Editing an antibody Fv against HutX

The target is the heme utilization cytosolic carrier protein HutX, from Pseudomonadota.

Target sequence: MNAPATSLAERLAADADGILENLAREYGVSLLDVVTAMPEAGPGAMRTLLPGDRFADVMAEISHWGDVTLLTHSADAILEFHGRVPVGRSAHGFFNLRGGGSLSGHIRADRCTTIALVERPFMGLATASVIFFNPDGGAMYKVFVRRNKDKSLDAEQLVRFRALAAAKTCCGGCQGEGSCGD

Starting heavy and light chains, each numbered sequentially: VH: EVQLVESGGALVQPGRSLRLSCAASGFTFSNYVMHWVRQAPGKGLEWVSGISQEGDWTGYADSVKGRFTISRDNAKNSLYLQVNSLRAEDTALYYCVKGREGFWDLYYLLSPFDYWGQGTLVTVSS VL: DIVMTQFPLSLPVTPGEPASISCRSSQSLWSILDLYPLDWYLQKPGQSPQLLIYLEVVRASGVPDRFSGSGSGTDFTLKISRVEAEDVGVYYCMQKSGDPTFGQGTRLEIK

Modelled complex:
Amino acid sequence: MNAPATSLAERLAADADGILENLAREYGVSLLDVVTAMPEAGPGAMRTLLPGDRFADVMAEISHWGDVTLLTHSADAILEFHGRVPVGRSAHGFFNLRGGGSLSGHIRADRCTTIALVERPFMGLATASVIFFNPDGGAMYKVFVRRNKDKSLDAEQLVRFRALAAAKTCCGGCQGEGSCGD
Amino acid sequence: EVQLVESGGALVQPGRSLRLSCAASGFTFSNYVMHWVRQAPGKGLEWVSGISQEGDWTGYADSVKGRFTISRDNAKNSLYLQVNSLRAEDTALYYCVKGREGFWDLYYLLSPFDYWGQGTLVTVSS
Amino acid sequence: DIVMTQFPLSLPVTPGEPASISCRSSQSLWSILDLYPLDWYLQKPGQSPQLLIYLEVVRASGVPDRFSGSGSGTDFTLKISRVEAEDVGVYYCMQKSGDPTFGQGTRLEIK
């Protein structure tokens, strides 16, 4: 099954569901390689790649989404935070999350090389996530659009998620019309 | 096609031991968490034991801890359950069960019991 | 262990009519991404159990859309919008937040 049966791209085109981390292990590649092999658009699935230097802009956008699921996913733990991602501030070589209560932290934003916006089924249910990748192609953490009690995705967050994906070639909230600033 | 074929069930006296086997085919056996689930005649389902794809993680129901040992041989595509110190309440049809995912990813905790074998009957009677 | 309690234990139904089976856990189930590890299995007469619904709501491959699941926290429901003769059997809920445990089963019969 691993090496000779199908390419990673064919496997993802045939089945957009599944655990991407398992595919990475099966094919002997990084998680970023798996996400990169996804089609940019397809039935029930899409992904957009942004350069890592968009980190601060993407986090600022996410801070306006309201309650989300921020998730760290390593071989040893899945840790979830349910709530609003606070506004962050760069200082002292970190991007610093300064929540008024429940979430705070310090992120090595300069370690982020790629940001992926991924829409796909997971375990038979829709997902939309922002994945921050380190230089090894591993996920630093993920931010998922909120799931309602009926298991649907939050409609307002999904609109904002898709708008962020659509603005990949130009930072459409920048100064001046049609241009990007620092 | 996924196939799970159990064997090794028998009629035995209390205190004896058996080794149950499950031969797997139709999937890459070494990629999946496997389980044993039992059903006493005319009764409901009871999870007995589970094992990760490399065998480094095992779990047991309290009713069988210390008496039963799950193992696997990935080279032979086989799952085993050593059942020791058998009691009358261990009388049941024992199903081999394939999980949907491997333990490499902690999302396996969401994985259902995907496929079930036909079972092998253990009867413990004096 | 988390105890799963099913209601009713016996459910006679006329074909074409709806059916509803409830399952209650003795404590809240944990989740990942708000996906709760609560499954439903169907054991048809003389057969091994088969997966019907997983993660509360997701139909397994080949399961008709007349089957639906729902729930939250400790209370879970399986619904069949129109019962057919092939739906006869024992329905089990099962949780995997802790060591896996099954409900007692609900025997669905044609009346």

All structures and changes in binding described here are computed, not measured.

Following heavy Y108T, light L35Y and light L55D, how does the binder compare with the template, the best design so far? It is predicted to bind far worse. In the template, light L35 (CDR-L1) rests against target F122, L125 and R147, light L55 (CDR-L2) meets target M123, and heavy Y108 (CDR-H3) only grazes target I19. The mutant cannot be placed reliably, though extra bulk and a charge beside this greasy target loop are plausible causes.

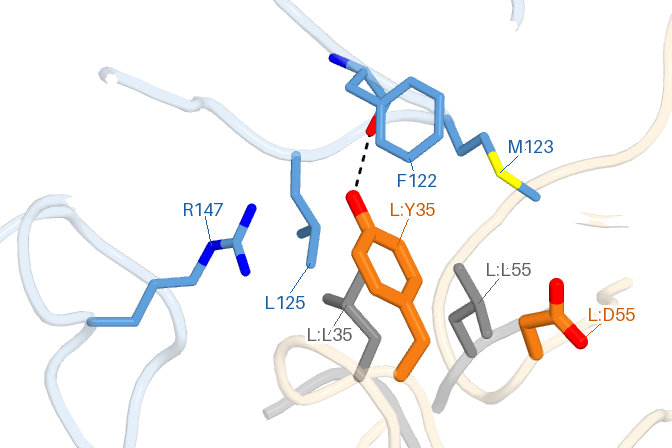
Light L35Y and L55D near target F122, M123, L125 and R147, with old side chains gray, new ones orange and target residues blue. In every panel, a dashed line is a polar contact in that particular model; some don't hold up in repeat predictions, and the text doesn't count them.

Gain, loss or no change from heavy W104S, heavy Y107A and light I32L? A predicted loss. In CDR-H3, heavy W104 leans on target R25, and heavy Y107 spans target I19, H73, I78 and F122. Serine makes no lasting contact and alanine just brushes target I19. Light L32 settles against target E80, but that apparently cannot replace the aromatic surface.

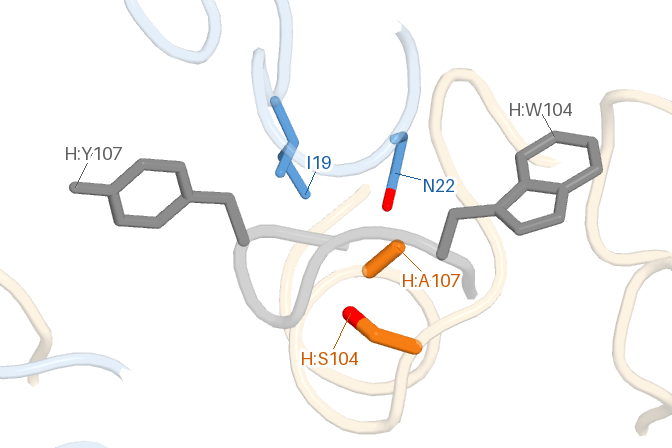
Heavy Y107A and W104S with target I19 and N22, the old binder overlaid on the new pose.

Is the mutant with heavy Y107N, light S31Y and light Y54M predicted to bind weaker than the template, or stronger? Weaker, according to the prediction. Asparagine only skims target I19 and N22, leaving the tyrosine's largely hydrophobic site unfilled. Light M54, in the framework, still meets target M123, and light Y31 trades a faint touch on target E80 for one on H82. Losing the heavy Y107 ring is the likeliest cause.

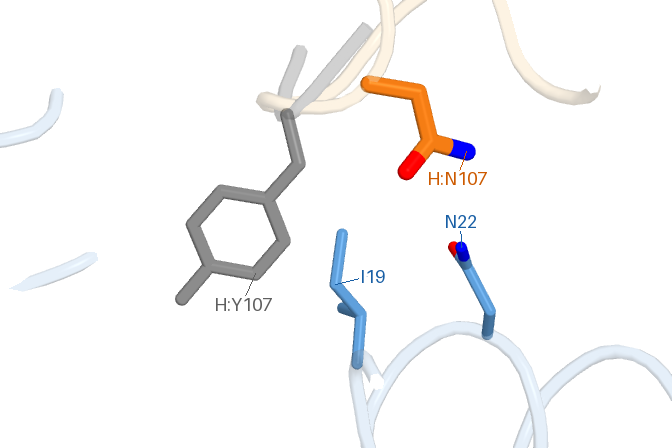
Heavy Y107N with target I19 and N22, the old binder overlaid on the new pose.

Would light L33E, D34Q and V57Y hurt the binder's grip? Yes, they are expected to weaken it. Light L33 nestles among target T69, L71, F122 and F144, its backbone hydrogen-bonded to target E80 and R147. Glutamate makes only glancing contacts, probably because a charge suits this hydrophobic site poorly. Light Q34 and Y57 bond to the target backbone at R147 and M123, respectively, but the bond from light 34 to target K151 goes.

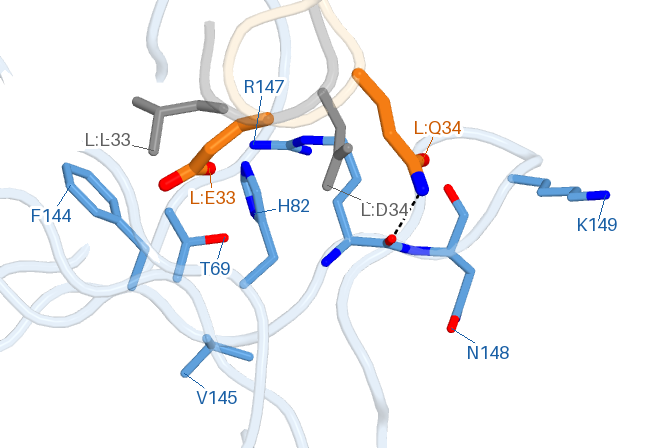
Light L33E and D34Q near target T69, H82, F144 and R147.

Do heavy E101Y, heavy D105N and light Y36T make the association less stable? No, it is predicted to become more stable, and this mutant becomes the template. Heavy E101 touches target I19 and bonds to target N22, whereas tyrosine bonds to target D17 and lies against D17, I19 and M123. Heavy D105N gives up a bond to target H73 but removes a negative charge close to target E21. Light 36 hardly reaches target K151 either way. The new ring and the relief of repulsion may both help.

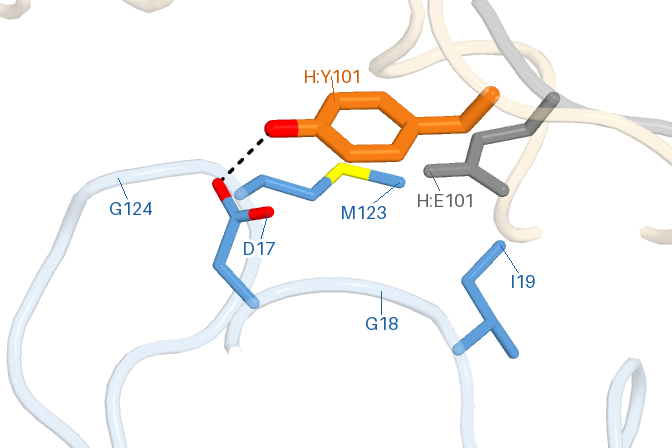
Heavy E101Y with target D17, I19 and M123, the old binder overlaid on the new pose.

After heavy R100K, heavy D114A and light T36Y, how does the binder compare with the template? It is predicted to bind comparably, so the template stays. Heavy R100 forms a salt bridge with target D17 that lysine does not keep, suggesting that the bridge contributes little. Heavy 114 stays clear of the target, and light 36 remains at the fringe of target K151.

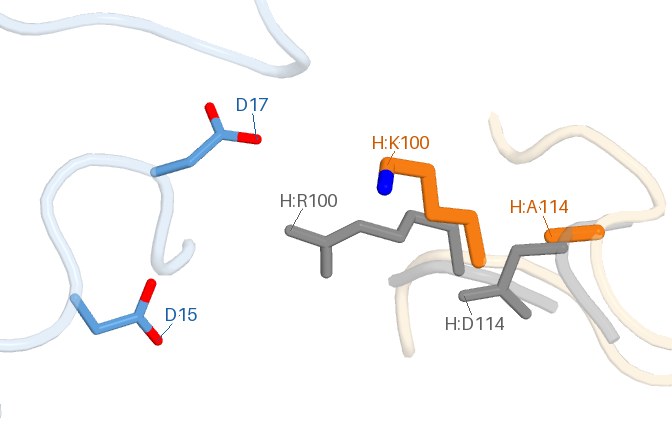
Heavy R100K and D114A with target D15 and D17.

Is it gain, loss or no change for heavy Y107D with light V57F? A large predicted loss. In this template heavy Y107 sits against target F122 and light V57 against target K151. No dependable pose emerges for the mutant, but a small charged residue seems a poor substitute for a ring beside phenylalanine.

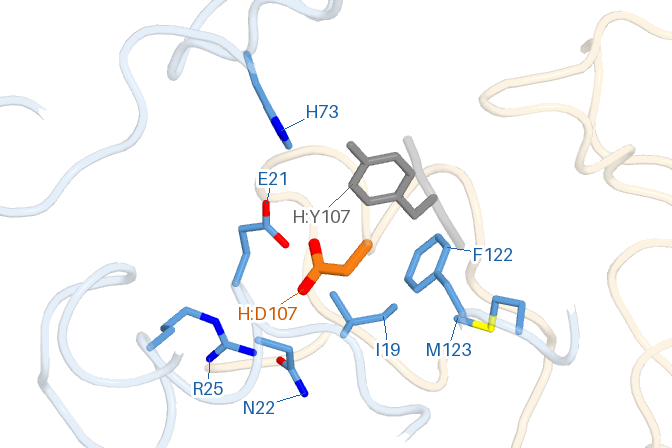
Heavy Y107D with target I19, H73, F122 and M123.

Would heavy Q53P, E54D and R100K leave predicted binding weaker or stronger? Probably neither; the prediction is roughly equal, and the template is kept. Heavy 53 and 54, in CDR-H2, make no lasting target contact before or after. Lysine again drops the salt bridge to target D17, which supports the idea that it is dispensable.

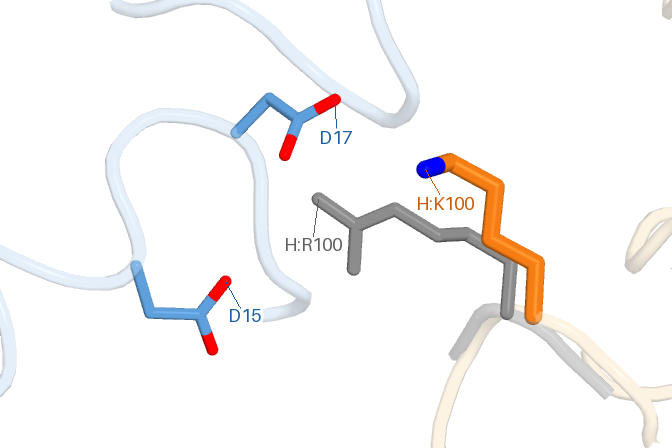
Heavy R100K with target D15 and D17.

Would heavy G102S and light L55G hurt the grip? Yes, predicted binding weakens greatly. The backbone of heavy G102 bonds to target N22, and light L55 covers target M123 and L125. The mutant's position is too uncertain to read contacts from. Glycine would strip away that hydrophobic cover, and serine might constrain CDR-H3.

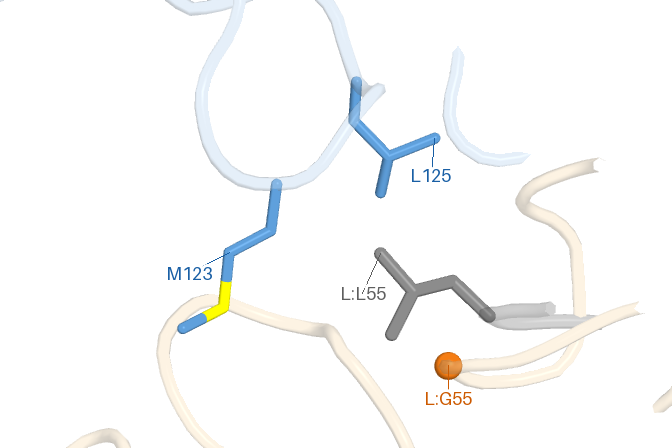
Light L55G with target M123 and L125.

Do heavy W104Y and light S31E destabilize the association? No, the modelled association is more stable, and both edits enter the template. Heavy W104 has no lasting contact in the outgoing template, while tyrosine lies against N22 and R25 on a target helix. Its smaller ring and hydroxyl may suit these polar side chains better. Light E31 comes just within reach of target K151, where serine made no steady contact, so charge attraction could also contribute.

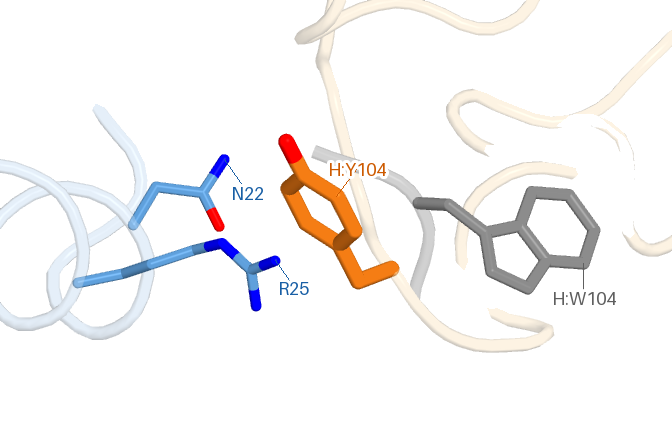
Heavy W104Y with target N22 and R25.

With heavy Y107M and L109F, how does binding compare with the template's? It is predicted to be far worse. Heavy Y107 now rests on target I78 and hydrogen-bonds to target E80. Methionine keeps the hydrophobic contact but has no hydroxyl for the bond, and light D34 also loses its bond to target T69. Heavy 109 stays off the target, so any effect of phenylalanine is presumably indirect.

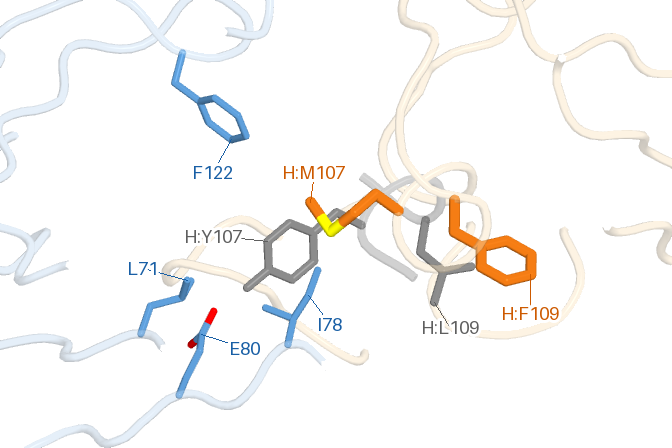
Heavy Y107M and L109F with target L71, I78, E80 and F122.

Gain, loss or no change from heavy N105D, Y107M and L109F? A large computed loss. Aspartate swaps the contact of heavy N105 with target I78 for a bond to target H73. Heavy M107 still touches target I78 without bonding to E80, and heavy F109 makes no contact. The other two edits fare badly without N105D, so this shows only that aspartate does not rescue them.

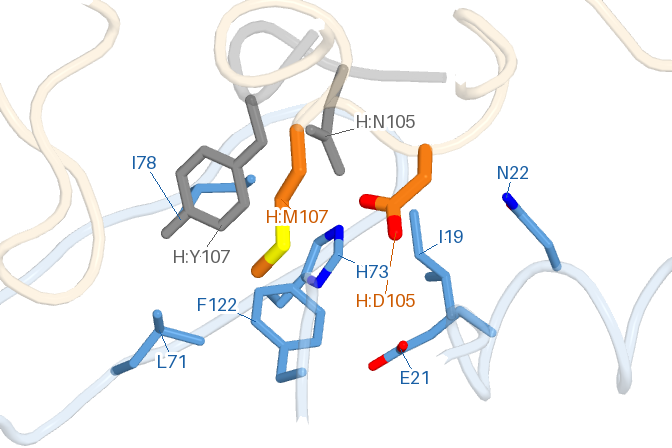
Heavy Y107M and N105D with target E21, H73, I78 and F122.

Is the mutant with heavy S111I, light L33V and light D34T expected to bind weaker or stronger? Much weaker, as modelled. Valine keeps the backbone bond to target E80 but seems too short to reach target F122 and F144 as light L33 does. Light D34 bonds to target T69 and H82, and through its backbone to K151; threonine exchanges these for a bond to target R147. Heavy 111 only brushes target M123 in either form.

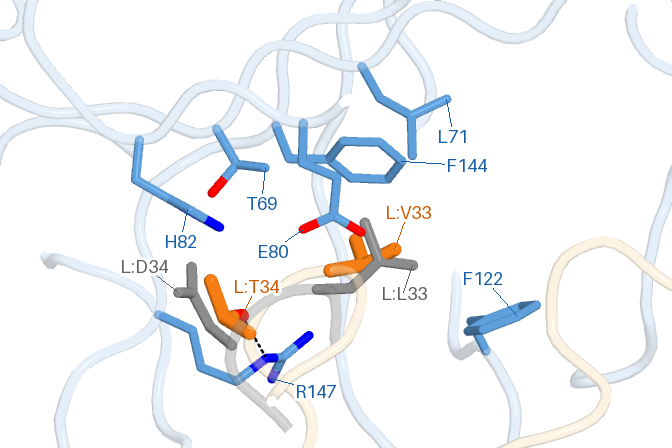
Light D34T and L33V with target T69, E80, H82, F122, F144 and R147.

Would light I32L and Y54H hurt the binder's hold? Yes, it is expected to weaken sharply. Light Y54 lies against target M123 and bonds to its backbone, while the shorter histidine scarcely reaches it. Light 32 grazes target E80 either way. CDR-H3 contacts change too, with heavy Y101 and G102 losing their bonds to target D17 and N22, so the cost may extend beyond the edited sites.

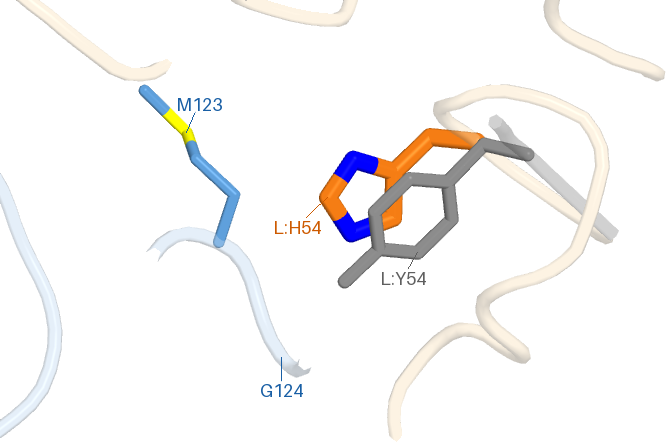
Light Y54H with target M123 and G124.

Do light I32Y and V57Q make the association less stable? Yes, much less stable in the prediction. Light 32 remains marginal to target E80, and glutamine keeps the valine's contact with target K151 while adding a bond to the backbone of target D150. These local contacts do not explain the loss, although heavy Y101 and G102 again let go of target D17 and N22.

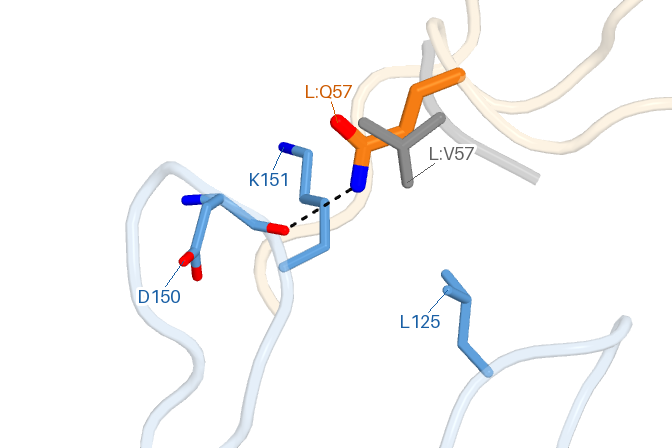
Light V57Q with target L125, D150 and K151.

Following heavy Y101L and Y107S, how does the binder compare with the template? It is predicted to bind far worse. Leucine touches target I19 and M123 but cannot make the tyrosine's bond to target D17. Serine meets target F122 in place of I78 and E80. Heavy F103 also loses hold of target I19 and F122, suggesting that the tyrosines help seat the whole loop.

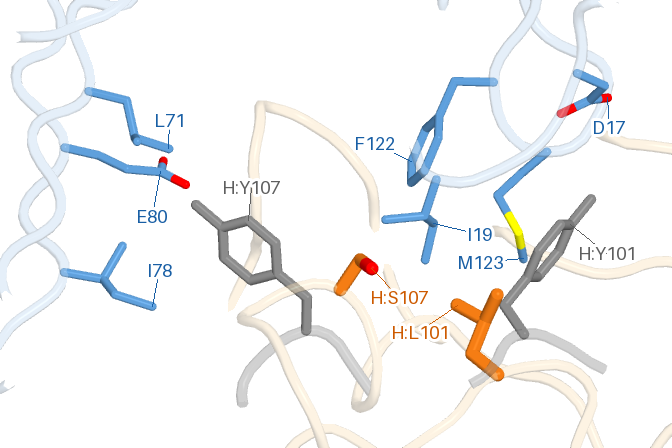
Heavy Y101L and Y107S with target D17, I19, I78, E80, F122 and M123.

Gain, loss or no change from heavy G102S, light L33V and light T36V? A predicted loss. Heavy S102 preserves the backbone bond to target N22, and light 36 stays peripheral to target K151. Light V33 again keeps its backbone bond to target E80 while losing the leucine's contacts with target F122 and F144, which makes it the main suspect.

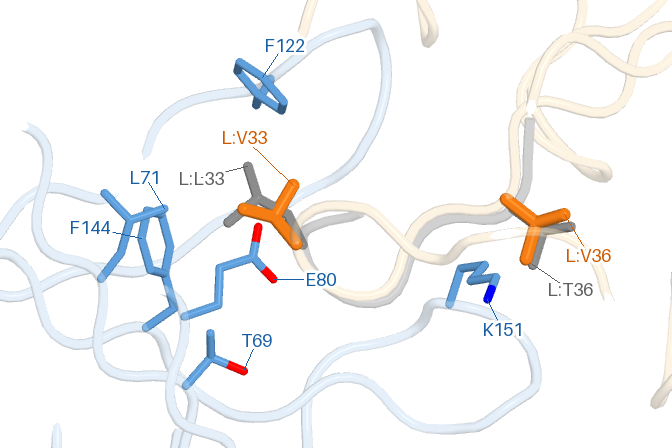
Light L33V and T36V with target E80, F122, F144 and K151.

The best design overall carries heavy E101Y, W104Y and D105N with light S31E and Y36T. It is predicted to bind far better than the starting design, with a confidently modelled interface.

Final sequences: VH: EVQLVESGGALVQPGRSLRLSCAASGFTFSNYVMHWVRQAPGKGLEWVSGISQEGDWTGYADSVKGRFTISRDNAKNSLYLQVNSLRAEDTALYYCVKGRYGFYNLYYLLSPFDYWGQGTLVTVSS VL: DIVMTQFPLSLPVTPGEPASISCRSSQSLWEILDLTPLDWYLQKPGQSPQLLIYLEVVRASGVPDRFSGSGSGTDFTLKISRVEAEDVGVYYCMQKSGDPTFGQGTRLEIK

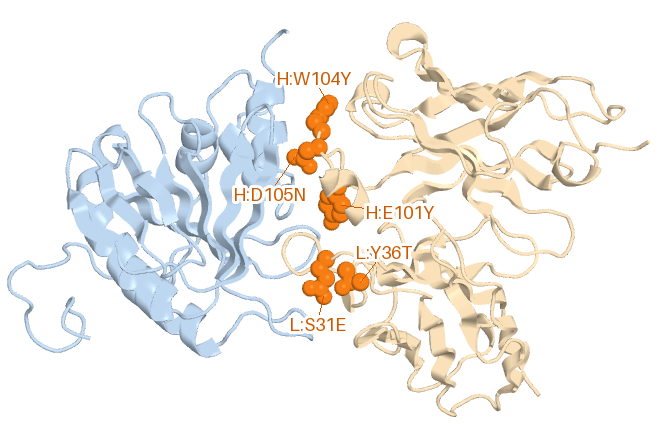
The final complex, with the target pale blue, the binder pale orange and side chains that differ from the start as orange spheres.

What does HutX want from a binder? The predictions favor hydrophobic cover over the target loop from F122 to L125, supplied by heavy F103 and L110 and light L35, Y54, L55 and V58. They favor leucine at light 33 to reach target F122 and F144, aspartate at light 34 to bond to target T69 and H82, and an acid at light 56 to pair with target K151. In CDR-H3 they favor tyrosines, which combine a ring with a polar tip: heavy 101 at target D17 and M123, heavy 104 at target N22 and R25, and heavy 107 at target I78 and E80. The best design also has a neutral residue at heavy 105, while the salt bridge from heavy R100 appears optional.

The predictions argue against replacing heavy Y107, shortening or charging light L33, or putting glycine or aspartate at light 55. An added hydrogen bond does not reliably offset contacts lost elsewhere. Since every mutant combines edits, these preferences for single positions remain inferences.